# Side-chain changes in a minibinder against a sigma-70 region 4 protein

The target is an RNA polymerase sigma-70 region 4 domain-containing protein from Coriobacteriales.

Target sequence: MSDGFLGATDARAWWSTVRAASRDLARMERAVGRMRAREGLRGAPVSGTGRSSGPRDANRATDARMDYEAACAPAMESARSLLGTADRLLWGDAGGGVAELLGATAASVVRLRHVDALPWSDVARSLSLSPSTCRQMEGVAMDLMDALGPGRVLDGNGCATEPMDI

Starting binder: HHEEEAAQALKNREAKRQIIKQLRELIRELAAADKAAAEKEAAEDEDDDDPDDPDDPDDPDDTDNPAQRIIYEPLKEQAKRLVKLIAKQ

Folding the sequences together gives this model.
């Protein structure tokens, strides 16, 4: 079987990459935020002190943040694209998605676990379910995504399980 | 115009809708079984917050919680059958 799911071995593997990407994106965004905070703390250029370290210091902080963003830009863009695809698989576009196929609760389980990267105990609390039930719902969703493939998940009700159409 | 092909396409689409409807009902049954699972967990009185929940190979295949297995096993088998039917469509 050479099918796979969006380039991964199966839906579980793909959603694992979604979870990892979500964590990486959050880490990079926090780093940028810390750098922007340091840029804001540098205030106006020095007044009344000797040679200004203010304009030069502000430029260095801005240059450092811009260098970091440029270095991370491909990874951040890739993560955002992956998370966008994940969101469409869950909620569809104008219909479709896991929410249409299995209901909002199952879609929310997958979202909280893999997009929000929460531990199962937090997923369960958010939905007022037990962790065991959340794991079972996730399993049904993953199996369904493997059976349908991403295109049919997006299409929703009446999806064929194979790419070949009638 | 291909009437026979259109008719077969409609039948296939309807069959998939029915299978998906059954899967949606299964999800609701899992939520209903949750009350039984939650009551059992509380009765065992072993709740602690699991601050790092992440790592475990806790998948049910082997983990012996017999009451959970009894409640969930029929639903898991039904889900597997429905998914296989979808794959055949």

All structures and binding outcomes described here come from computational prediction and have not been measured.

## The faces of the two binder helices

The variant K76Y leaves predicted binding about the same. In the binder's second helix, K76 rests against target Q136, and tyrosine extends that contact to V140. The binder resettles, however, and its I27 and L30 lose hydrophobic contacts, which may cancel any gain. The starting design remains the baseline.

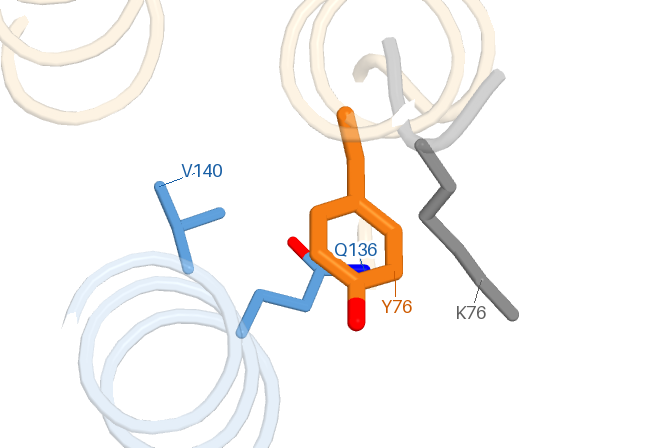
K76Y near target Q136 and V140, with the old side chain in gray, the new one in orange and target residues in blue. The close-ups each come from a single predicted structure, whose polar contacts are dashed; the text goes by what most predictions agree on, which may be fewer bonds.

For D34F, the predicted effect is strongly negative. D34, in the first helix, lies against target L129 and hydrogen-bonds to T133 and to both the side chain and backbone of S130. Phenylalanine cannot make these bonds, and the model no longer places the binder reliably. The site appears to need a compact polar group, so D34 stays.

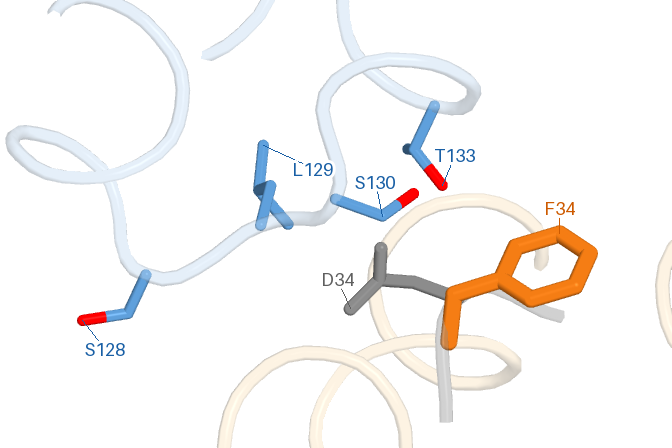
D34F with target S128, L129, S130 and T133.

I20M comes out behind in the prediction and is dropped. Methionine preserves this first-helix position's contact with target L101 and adds N157, while the binder's loop residue D53 leaves target P119. The contacts give no clear cause, though a flexible chain may fit less snugly than branched isoleucine.

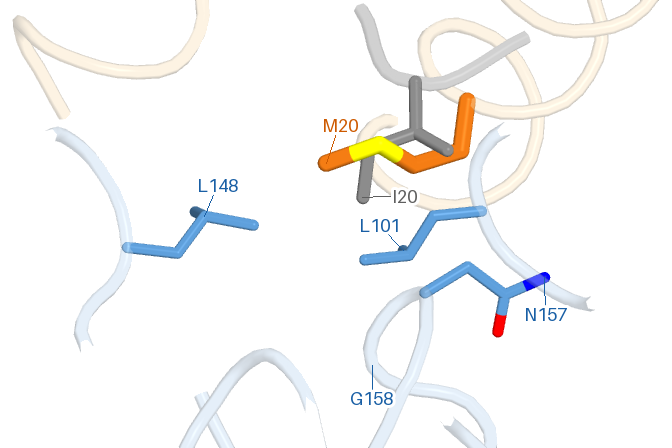
I20M with target L101, L148, N157 and G158.

The predicted effect of R24E is negative. One turn further along, R24 hydrogen-bonds to the backbone of target E100 and touches L101 and L102. Glutamate retains only the L102 contact. It probably fares poorly because it cannot donate that hydrogen bond and brings negative charge close to E100. The baseline keeps arginine.

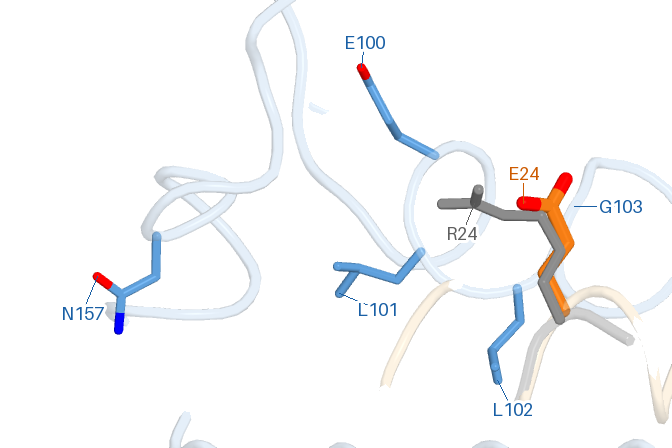
R24E beside target E100, L101, L102 and G103.

With V83T, the design falls behind in the prediction, and valine is retained. V83, in the second helix, sits against target D143, whereas threonine only grazes D143 and A147. The binder's I27 and L30 also lose contacts with target V140 and M137, respectively. Replacing a methyl group with a hydroxyl plausibly weakens nonpolar packing here.

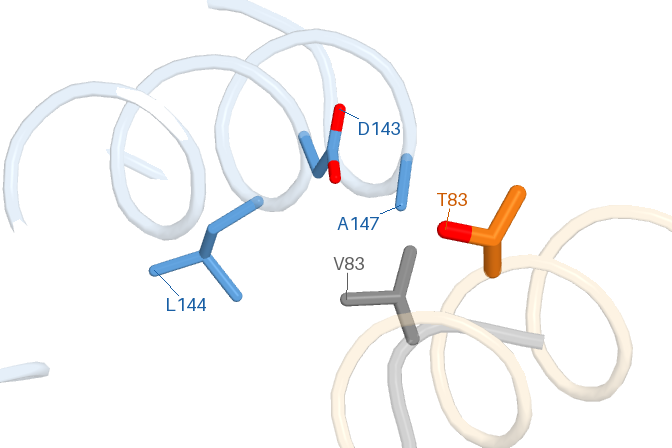
V83T with target D143, L144 and A147.

## The hydrophobic patch and its border

K16R comes out ahead in the prediction and becomes the baseline. Lysine at this first-helix position has no lasting contact with the target. Arginine reaches target R152 and N157 and hydrogen-bonds to the latter. Its broad guanidinium group can donate hydrogen bonds and stack with another arginine, which may outweigh the nearness of two positive charges.

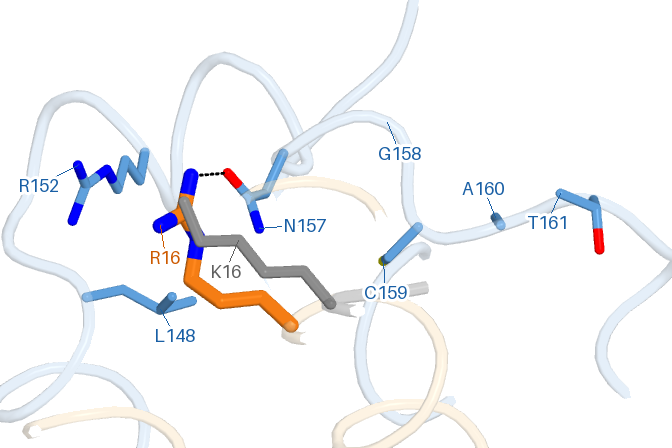
K16R near target L148, R152 and N157.

L23I makes no appreciable difference to the prediction. In the baseline, L23 of the first helix only skims target L102, V140 and L144. Isoleucine settles against L102, but binder I27 and L30 lose contact with V140 and M137. Packing seems to be redistributed without net gain, and leucine stays.

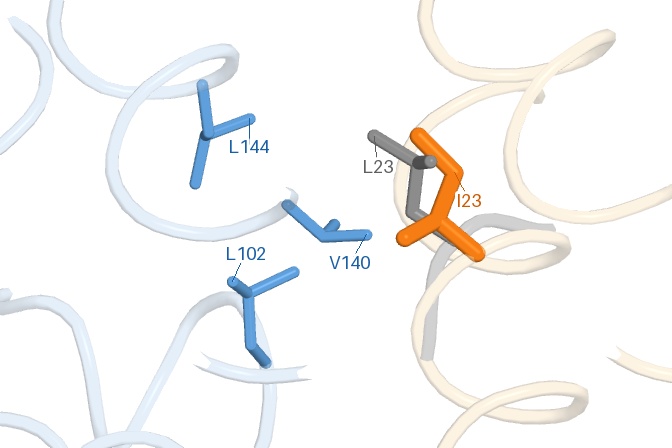
L23I with target L102, V140 and L144.

The variant I20M+I27V comes out far behind in the prediction and is discarded. I20 now touches target L101 and L148, of which methionine keeps only L101. I27, also in the first helix, spans target L102, A106, M137 and V140, while the shorter valine reaches only M137. An underfilled hydrophobic patch is a likely explanation, but I20M was already unfavorable alone and the share due to I27V is unknown.

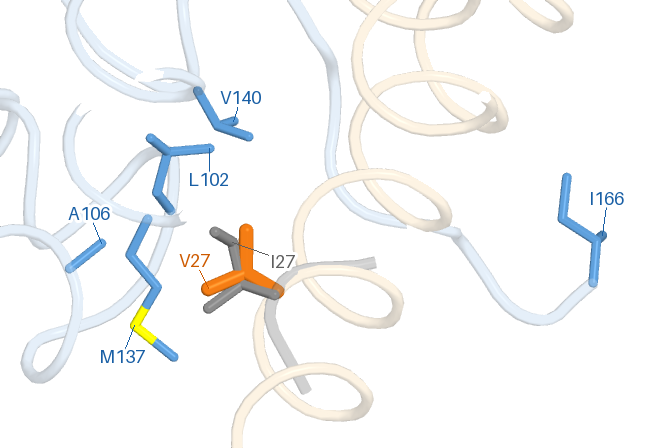
I27V with target L102, A106, M137 and V140.

For I20L, the predicted effect is neutral. Leucine holds target L101 and exchanges L148 for C159, while binder R16 moves its hydrogen bond to the backbone of target N157. Set beside methionine, this suggests that position 20 prefers a branched hydrophobic residue, with some freedom in where it branches. The baseline keeps isoleucine.

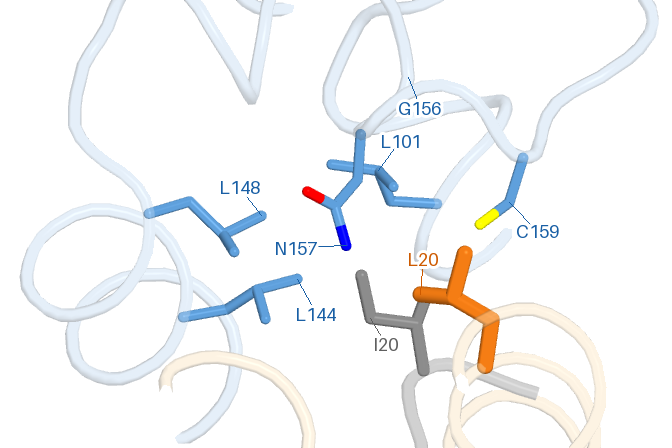
I20L with target L101, L148, N157 and C159.

## The connecting loop and the flanking helices

D58F comes out level in the prediction and is not adopted. Position 58 lies in the acidic loop between the binder's helices, and neither aspartate nor phenylalanine engages the target consistently. A salt bridge appears between binder D56 and target R113 without evident benefit.

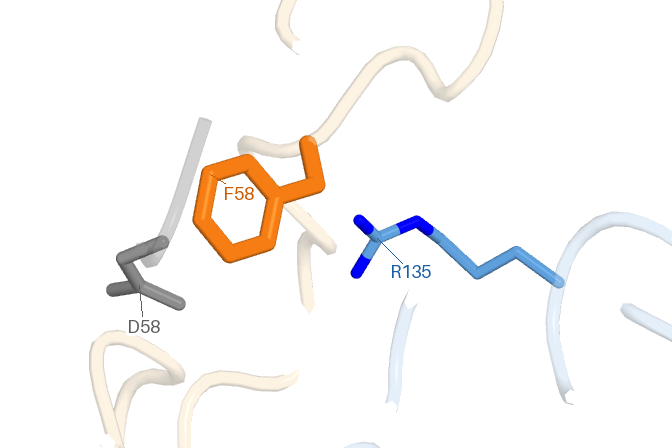
D58F and target R135, with the old binder superimposed on the new pose.

The predicted effect of V83I is positive, and it joins K16R in the baseline. Isoleucine maintains the contact with target D143 and also reaches L144. Its extra carbon probably fills space against that leucine. Together with the threonine result, this points to a preference for nonpolar bulk at this position.

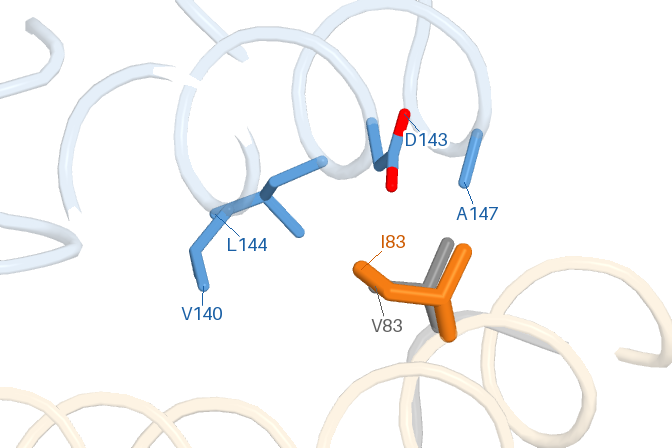
V83I with target V140, D143, L144 and A147.

A37V+K40E leaves the prediction essentially unchanged and is not carried forward. Both positions lie beyond D34 in the first helix, and neither holds a contact with the target before or after. The added bulk and reversed charge presumably have no partner to act on.

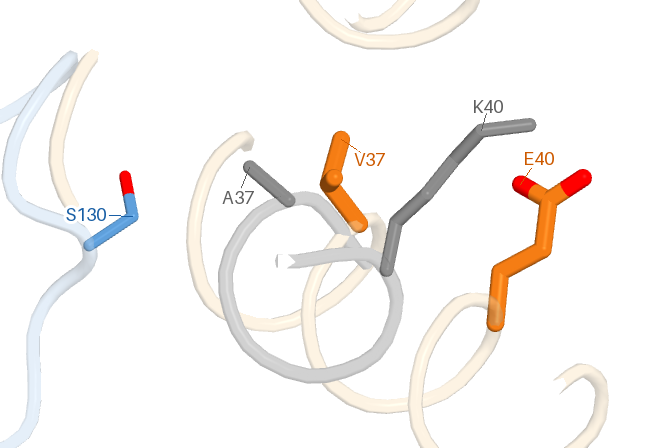
A37V+K40E with target S130.

With D58Y+D61E, predicted binding stays much as it was, so the baseline stands. These loop positions make no persistent target contact in either form. As with phenylalanine, an aromatic ring at position 58 seems to find no surface on which to settle.

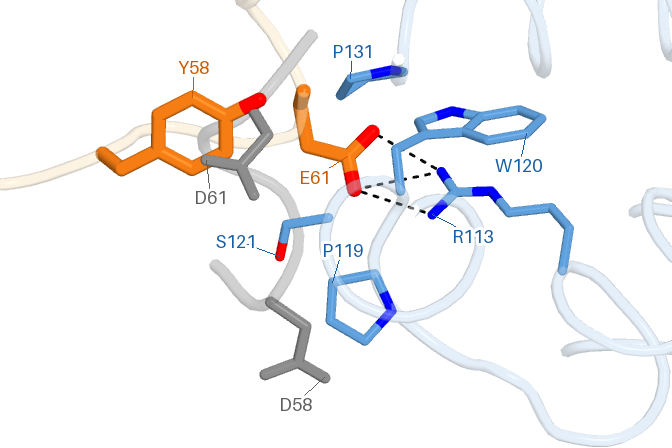
D58Y+D61E with target R113, P119, W120, S121 and P131, the old binder overlaid on the new pose.

## The polar edges of the interface

R24Q+A38K comes out ahead in the prediction, and both changes enter the baseline. Glutamine at position 24 keeps the hydrogen bond to the backbone of target E100 and the contact with L102, giving up arginine's bond to the L101 backbone. Unlike glutamate, it is an uncharged hydrogen-bond donor.

A38, one turn past D34, has no steady partner. Lysine there hydrogen-bonds to the backbone of target S128 and lies along L129 and S130, extending the polar site that D34 occupies. These new contacts could account for the gain, but neither change is tested alone.

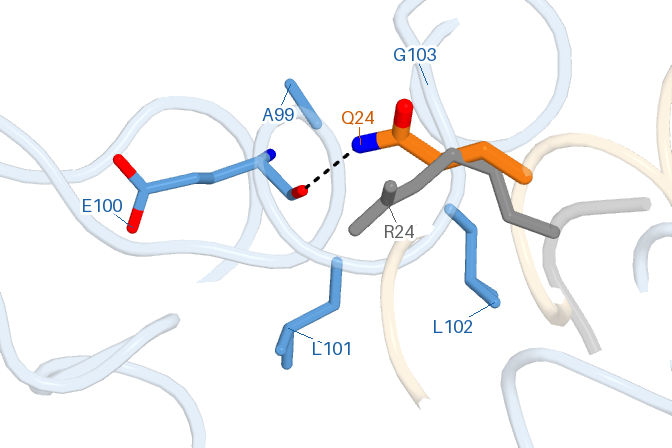
R24Q beside target E100, L101 and L102.

On this baseline, the predicted effect of K76Y is negative, and lysine stays. K76 now only brushes target Q136, and tyrosine again contacts Q136 and V140. As the binder adjusts, its I27 loses target A106, and its L30 loses Q136 and M137. In both backgrounds the ring seems to gain contact at the expense of the first helix, although only here is there a net cost.

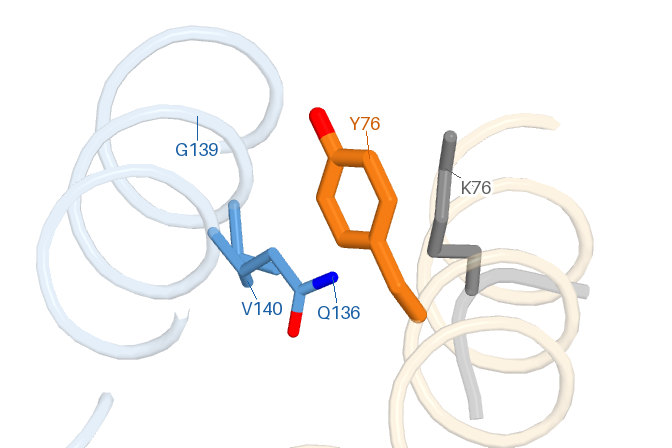
K76Y with target Q136, G139 and V140.

## The interface as a whole

The best design carries K16R+R24Q+A38K+V83I. It comes out far ahead of the starting binder in the prediction, and its interface is modelled with confidence.

Final binder: HHEEEAAQALKNREARRQIIKQLQELIRELAAADKAAKEKEAAEDEDDDDPDDPDDPDDPDDTDNPAQRIIYEPLKEQAKRLIKLIAKQ

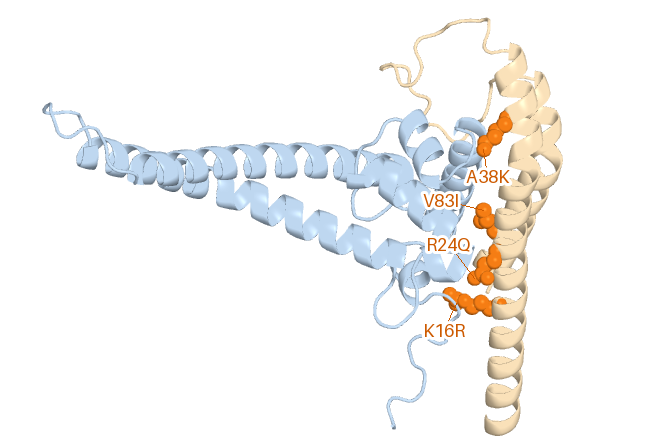
The final complex, with the target in pale blue, the binder in pale orange and the side chains that differ from the start as orange spheres.

The predictions favor a hydrophobic center on the binder's two helices. Position 20 suits isoleucine or leucine against target L101, and position 83 suits isoleucine against D143 and L144. Binder I27 covers target L102, A106, M137 and V140, flanked by L23, which can also be isoleucine, and by L30.

Around that center, the predictions favor polar side chains: aspartate at 34 for target S130 and T133, arginine at 16 beside N157, and a hydrogen-bond donor at 24 for the E100 backbone. Glutamine serves there when paired with lysine at 38, which reaches the S128 backbone. Binder Q68 and Y72 also hydrogen-bond to target S132 and T133, though no variant tests them.

The changes to avoid, on these predictions, are phenylalanine at 34, glutamate at 24, threonine at 83, tyrosine at 76 and methionine at 20, especially together with valine at 27. Those tried at positions 37, 40, 58 and 61 find no lasting target contact and bring no predicted gain.